The target, a bacterial DUF4440 domain-containing protein: MSDEEAIRNLIAEHFEPMRWSEGTEPDWDRFRTDFLQGALLCGSVRPAQARTLGEFIERMETIARKNLASFEEHTRGMEILRFGNIAVVLAMSELLEDGSDINHDISGYLLVKSEGRWSILAHAWDQADEANPVPDRLRG

The starting design, an 80-residue minibinder: MVKEKVEKLLEKMKVDNEAFKRMARDLAEIAEKYYDEGKLDEEKVERFVEAVASVVAEGKGSIIRQFDIIEKKLEALVKS

A model of the two together, with the target as the first chain:
Amino acid sequence: MSDEEAIRNLIAEHFEPMRWSEGTEPDWDRFRTDFLQGALLCGSVRPAQARTLGEFIERMETIARKNLASFEEHTRGMEILRFGNIAVVLAMSELLEDGSDINHDISGYLLVKSEGRWSILAHAWDQADEANPVPDRLRG
Amino acid sequence: MVKEKVEKLLEKMKVDNEAFKRMARDLAEIAEKYYDEGKLDEEKVERFVEAVASVVAEGKGSIIRQFDIIEKKLEALVKS
């Protein structure tokens, strides 16, 4: 498997464990395996607040799971810039909240390869809207 | 006090999204605790209720994002 194919699979699939509905719980242990130890995540709301992976998961469990009966997120399009064992990715994902509310995130990722494996070192995102729409090149 | 103001707001603005209502109620409960602890005065409670109203009026973004917006405003009010 080429590095670009491995990166594409990583980004396309990393949200799949972050999913729940009636009778289905998220698999946070699997979710964690895509991230390098010490990774940081930063959401779209300001002032900016970088969180550890553990902090992000705790917020998803105590807030999102409490208020949303279901959630899933799917990467649709991405651009990859790689040099050796580092890469940056800009990707669009589609969020489905409670089975009907659709929103689109644009995520920036910093990736590293170590011991034959690509991992997420940083993930920051913003949410698209009319004023800042999804770029055509990321629509999948 | 805060919970009642938020309930009246949700009713007045005819909010239909159940996840939003659950989220707003959670944040109102947190704000009520701050008020009871003296960390918010009545004026800051009004600023919090206005923040909820502003998010309702904009009607944009995911529920998770909307929670984050209101929570950050609440945290700022507590620190001010």

The binder's helix 2 lies against target K66 and N67. Its loop residue S62 and the start of helix 4 hydrogen-bond to target strand residues E97, N103 and Q127, beside a hydrophobic patch around target L68. Helix 4 continues past target R59 to the target's V45 loop.

All structures and outcomes here come from computed models of the complex, not from measurements. Each variant changes the template, the best binder so far.

## Variant 1

Problem: What does S62Y+I63H+K72I do to the starting design?

Solution: It is predicted to destabilize the complex severely. Y62 reaches target D105 but loses serine's hydrogen bonds, H63 leaves target L68, and I72 drops lysine's bonds to target P47 and Q49. The added bulk apparently cannot compensate.

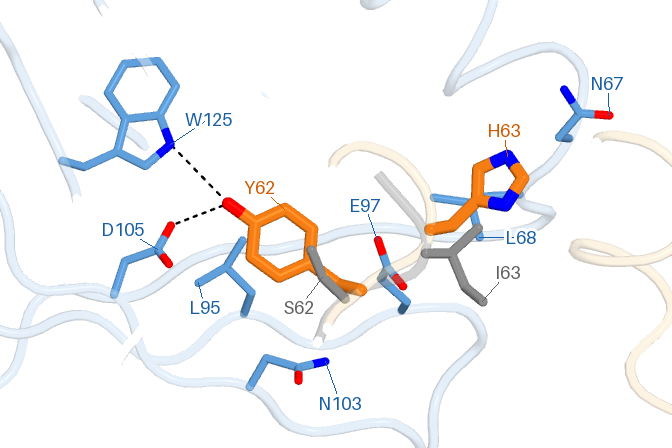
S62Y and I63H near target L68, E97 and N103, with old side chains gray, new ones orange and target residues blue. Only one of the repeated predictions is pictured each time, with dashes for its possible hydrogen bonds; the text counts only contacts that most of the models share.

## Variant 2

Problem: How does N17R+M23F+G61Q fare?

Solution: Predicted binding is much weaker. R17 forms a salt bridge with target D101, F23 keeps methionine's contacts with target N67, and Q61 stays peripheral, so the contacts leave the drop unexplained.

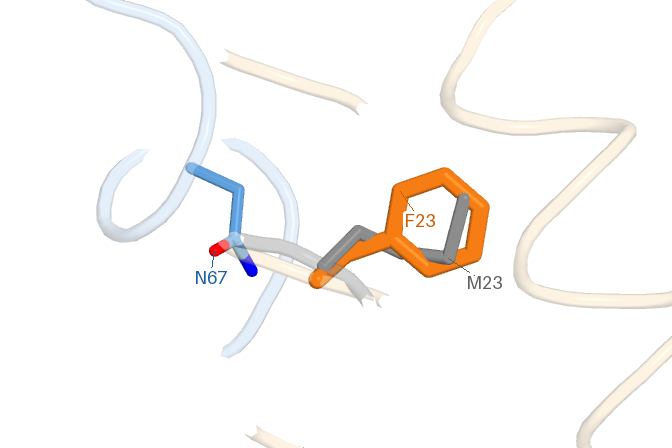
M23F beside target N67.

## Variant 3

Problem: What follows from A19N+I63S+F67L?

Solution: The set is predicted to be strongly deleterious. S63 gives up packing against target L68. N19 bonds to target D98 while binder R22 loses its salt bridge there, suggesting competition. L67 still meets target I63.

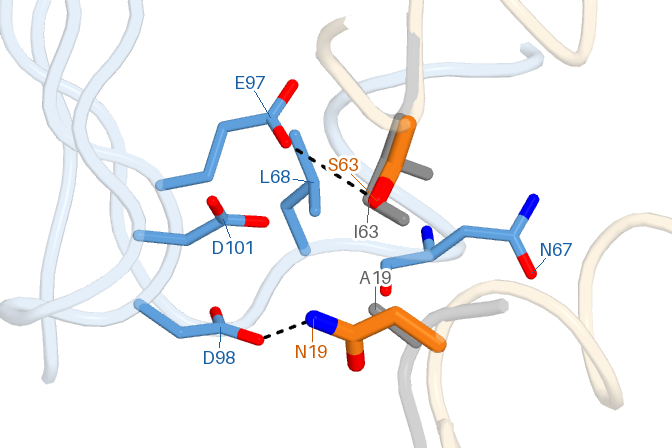
I63S and A19N near target L68, E97 and D98.

## Variant 4

Problem: What about K12E+M13E+D41T, in helix 1 and a loop?

Solution: It is predicted to boost binding and becomes the template. None of these positions contacts the target steadily, so the effect is presumably indirect, perhaps electrostatic. Binder R65 gains a salt bridge to target D126, while binder D68 loses one to target R59.

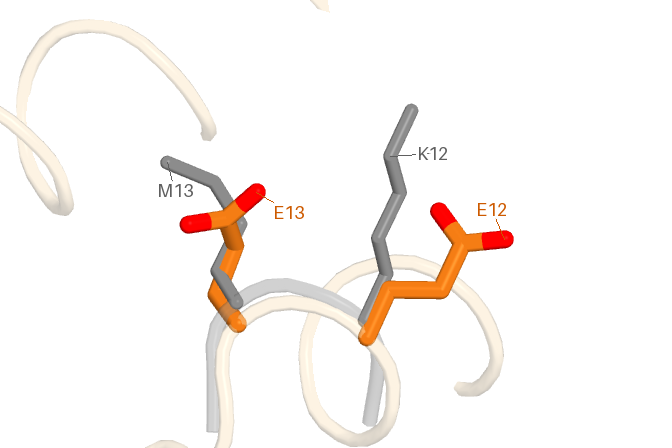
K12E and M13E, with no target residue close enough to draw.

## Variant 5

Problem: How does A19G+T41S+E75M compare?

Solution: It is predicted to be neutral, so the template stays. These positions at most graze the target, before or after, which may explain their tolerance.

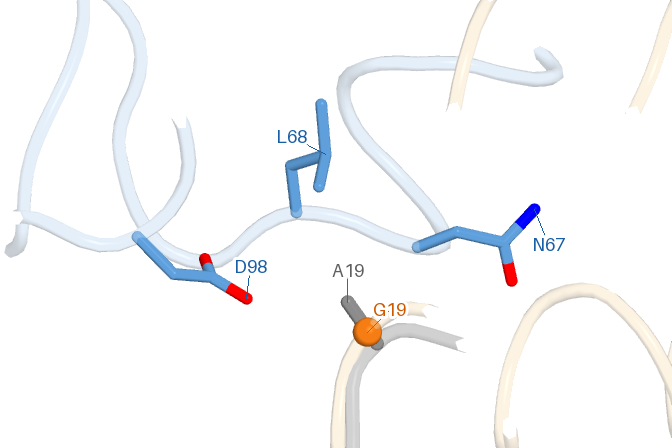
A19G near target N67, L68 and D98.

## Variant 6

Problem: Where does A19Q+R65Q+D68L lead?

Solution: It is predicted to diminish binding sharply. The changes remove R65's charge, which pairs with target D126, and replace D68 beside target V45. The model cannot place this binder reliably, so its new contacts are unknown.

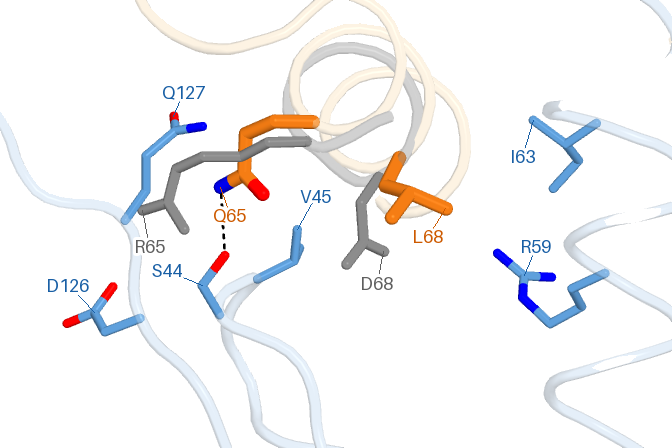
R65Q and D68L with target V45, R59 and D126.

## Variant 7

Problem: What happens with D26N+R65E+F67Y?

Solution: Predicted binding holds level. Salt bridges to target K66 and D126 disappear, and E65 sits near D126's like charge. However, E65 bonds to target S44 and binder D68 regains target R59, possibly offsetting the cost. Y67 preserves packing against target I63.

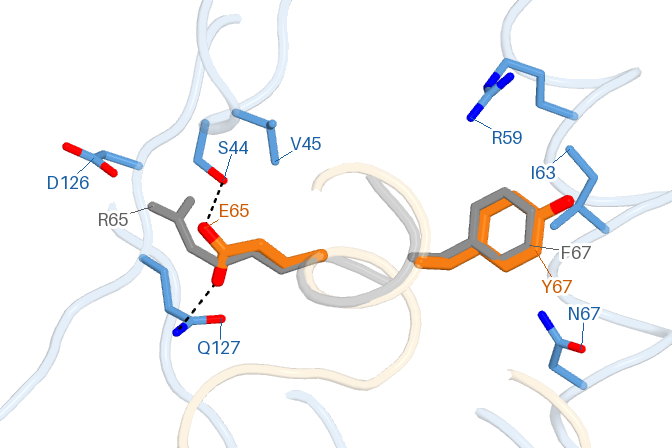
R65E and F67Y near target S44, I63 and D126.

## Variant 8

Problem: Does M23F+I63Q+I64Y help or hurt?

Solution: This variant is predicted to bind more weakly. Y64 bonds to target W125 but abandons A64, L68 and F71 in the hydrophobic patch, while Q63 stops packing against target E97. F23's added contact with target I63 seems insufficient to compensate.

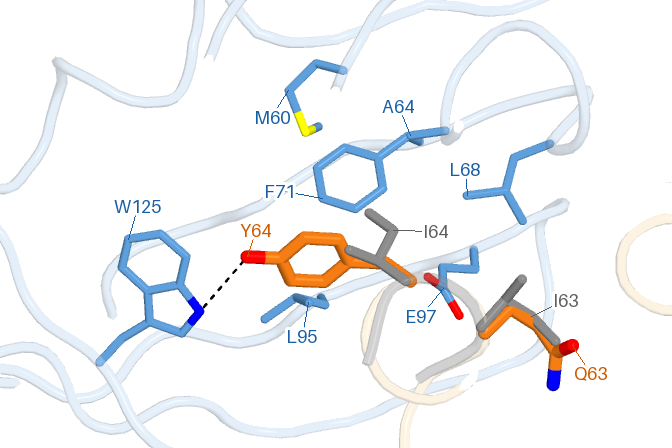
I64Y and I63Q among target L68, F71, E97 and W125.

## Variant 9

Problem: What is the effect of M23L+E71L+E75R?

Solution: The trio is predicted to destabilize the complex greatly. L23 loses packing against target N67, L71 cannot form the salt bridge to target R59, and R75 approaches target R51. Removing acids probably suits this positive surface poorly.

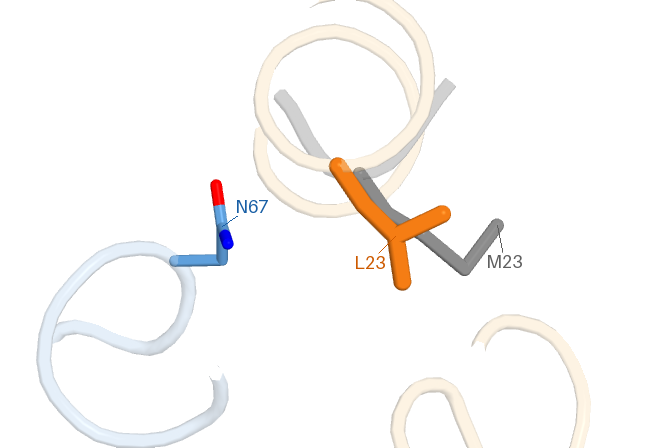
M23L beside target N67.

## Variant 10

Problem: How does N17S+F67R+E75Q turn out?

Solution: The predicted effect is neutral. S17 lets go of target D101, suggesting that bond is dispensable. R67 still packs against target I63 and adds a hydrogen bond to target N67, perhaps balancing repulsion from target R59.

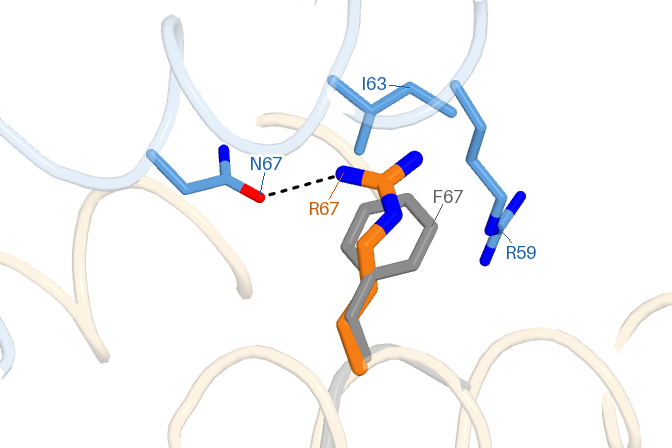
F67R near target R59, I63 and N67.

## Variant 11

Problem: What does F67M+D68N+E75Q do in helix 4?

Solution: It is predicted to be deleterious. M67 and N68 retain packing against target I63 and V45, respectively, and N68 adds a hydrogen bond to target R59. The contacts offer no clear cause.

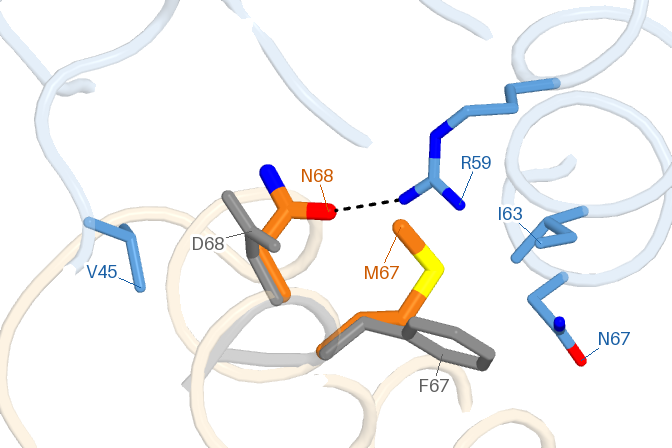
F67M and D68N near target V45, R59 and I63.

## Variant 12

Problem: And I64P+R65H+K73Y, in the same helix?

Solution: Binding is predicted to stay about the same. P64 loses most hydrophobic packing and, lacking an amide hydrogen, the backbone bond to target E97. H65 loses the bridge to target D126, and Y73 makes no lasting contact. New links from binder K60, G61 and D68 to target E130, N103 and R59, respectively, may compensate.

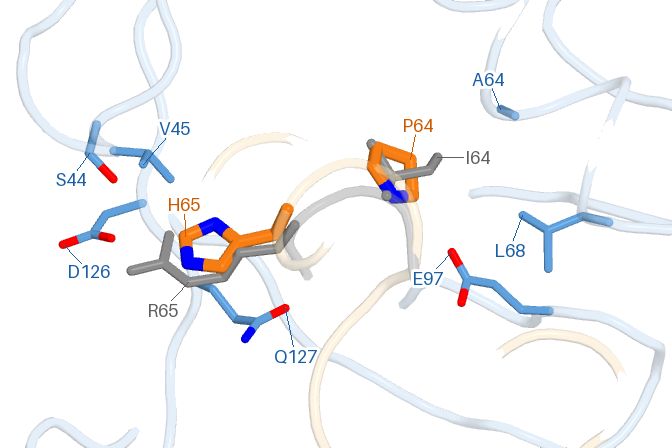
R65H and I64P near target L68, E97 and D126.

## Variant 13

Problem: What comes of S62T+D68Y+K72Y?

Solution: The combination is predicted to diminish binding. T62 loses serine's side-chain bond to target Q127, and Y72 trades lysine's bonds to the backbone of target V45 and P47 for one to target R51. These losses may outweigh Y68's new contacts with target R51 and R59.

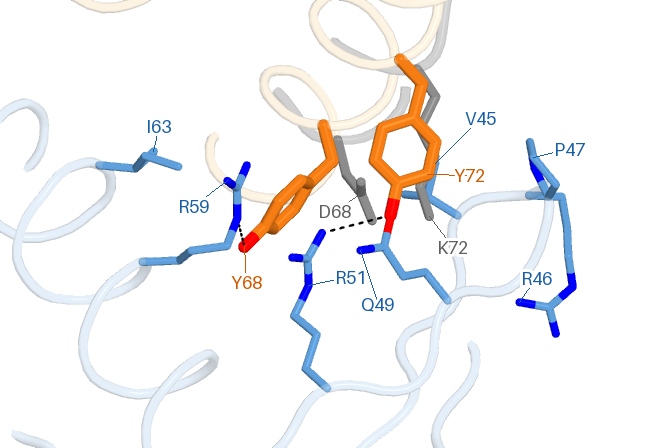
K72Y and D68Y near target V45, P47, R51 and R59.

## Variant 14

Problem: How does D26L+I30Q+F67H perform?

Solution: It is predicted to stabilize the complex and becomes the template. On helix 2, L26 exchanges aspartate's polar bonds to target K66 and N67 for packing against target I63 and K66. Leucine plausibly suits their hydrocarbon surfaces, though its contribution is not isolated. H67 keeps contact with target I63, and Q30 stays off the interface.

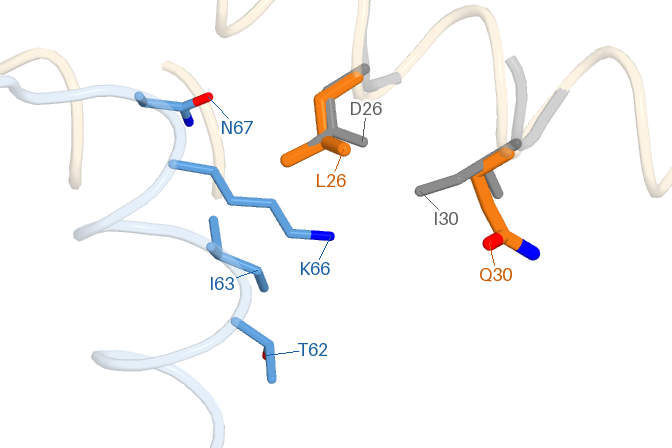
D26L and I30Q with target I63, K66 and N67.

## Variant 15

Problem: What does N17E+M23E+L26I bring?

Solution: It is predicted to bind far more weakly. I26 loses leucine's packing, and E17 loses the bond to target D101, possibly through repulsion. E23 still meets target N67, but binder R22's bridge to target D98 disappears.

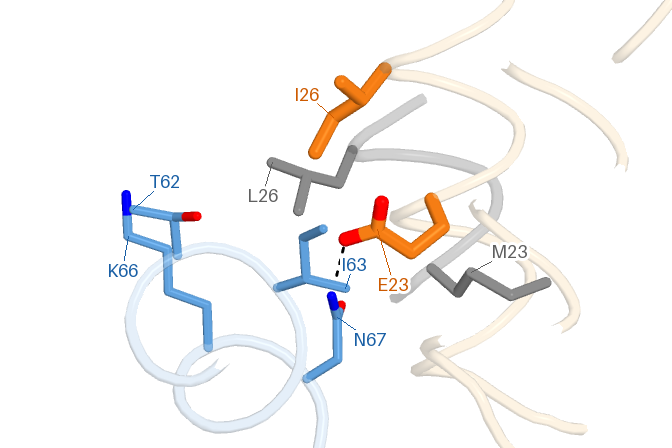
M23E and L26I near target I63, K66 and N67.

## Variant 16

Problem: Which way does L26I+D68Y+E71N go?

Solution: Predicted binding falls steeply. I26 touches target K66 but misses target I63, and N71 forfeits the salt bridge to target R59. Y68's wider packing, including against that arginine, appears to be no substitute.

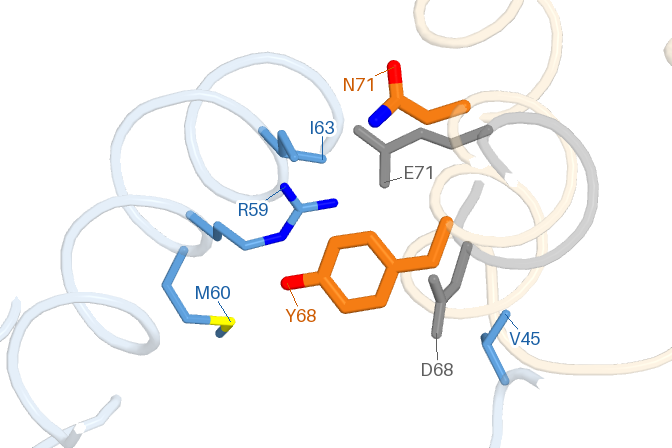
D68Y and E71N near target V45, R59 and I63.

## Variant 17

Problem: What results from M23T+S62Y+K72R?

Solution: These changes are predicted to be highly deleterious. Y62 again reaches target D105 at the expense of bonds to target N103 and Q127. T23 loses packing against target N67, and R72 keeps its charge but loses the bond to target V45's backbone.

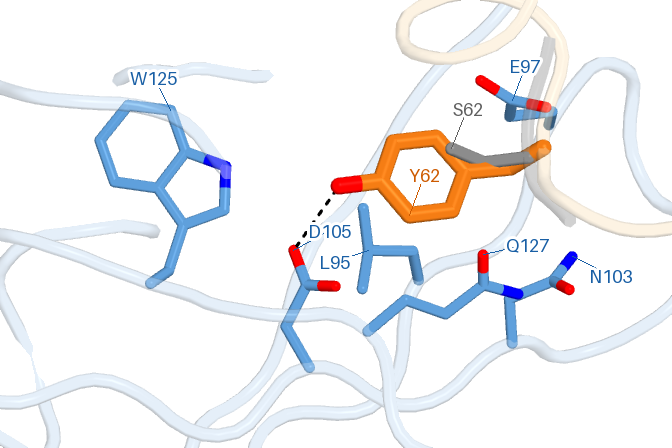
S62Y among target N103, D105 and Q127.

## Variant 18

Problem: How does the template respond to A19L+R22K+S62R?

Solution: The complex is predicted to be much less stable. In the template, R22 holds target N67 and D98, and S62 holds target N103 and Q127. Disrupting these is a plausible cause, but the variant's placement is too uncertain to tell.

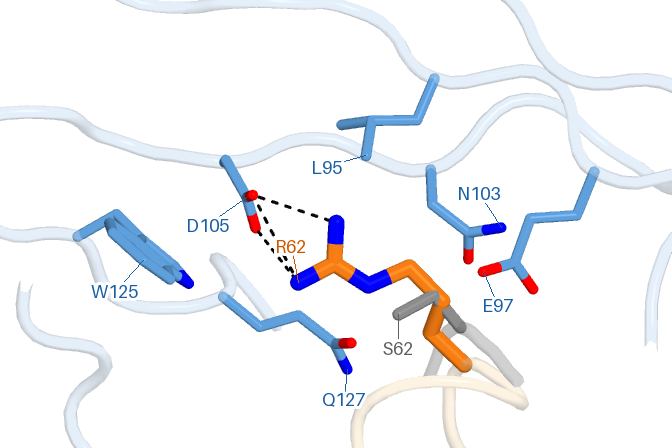
S62R with target E97, N103 and Q127.

## What this target wants

The best design overall carries K12E+M13E+D41T and D26L+I30Q+F67H: MVKEKVEKLLEEEKVDNEAFKRMARLLAEQAEKYYDEGKLTEEKVERFVEAVASVVAEGKGSIIRQHDIIEKKLEALVKS

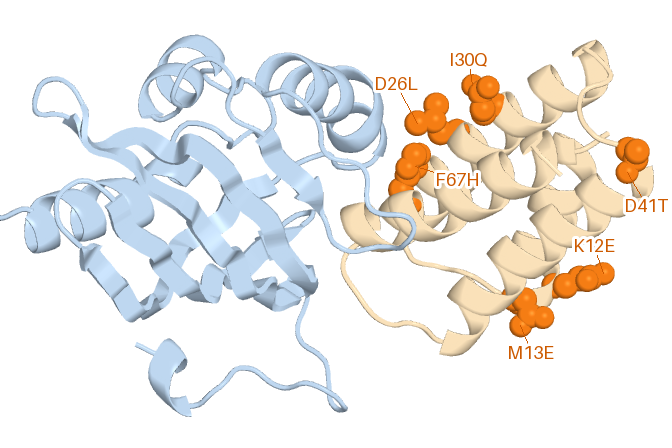
The final complex, with the target pale blue, the binder pale orange and side chains that differ from the start as orange spheres.

Because changes come in groups, preferences at single positions are inferences. The predictions favor a small hydrogen-bonding serine at binder position 62, against target N103 and Q127, followed by a hydrophobic isoleucine against target L68. On helix 2, they favor R22 pairing with target D98, M23 packing against target N67, and L26 covering target I63 and K66. On helix 4, they favor D68 beside target V45, acidic E71 facing target R59, and K72 donating hydrogen bonds to the target's loop backbone.

Binder positions 17, 64, 65 and 67 tolerate some substitutions, depending on accompanying changes. The predictions argue against bulk at binder position 62, polar residues at 63, isoleucine in place of L26, and replacing M23, D68, E71 or K72.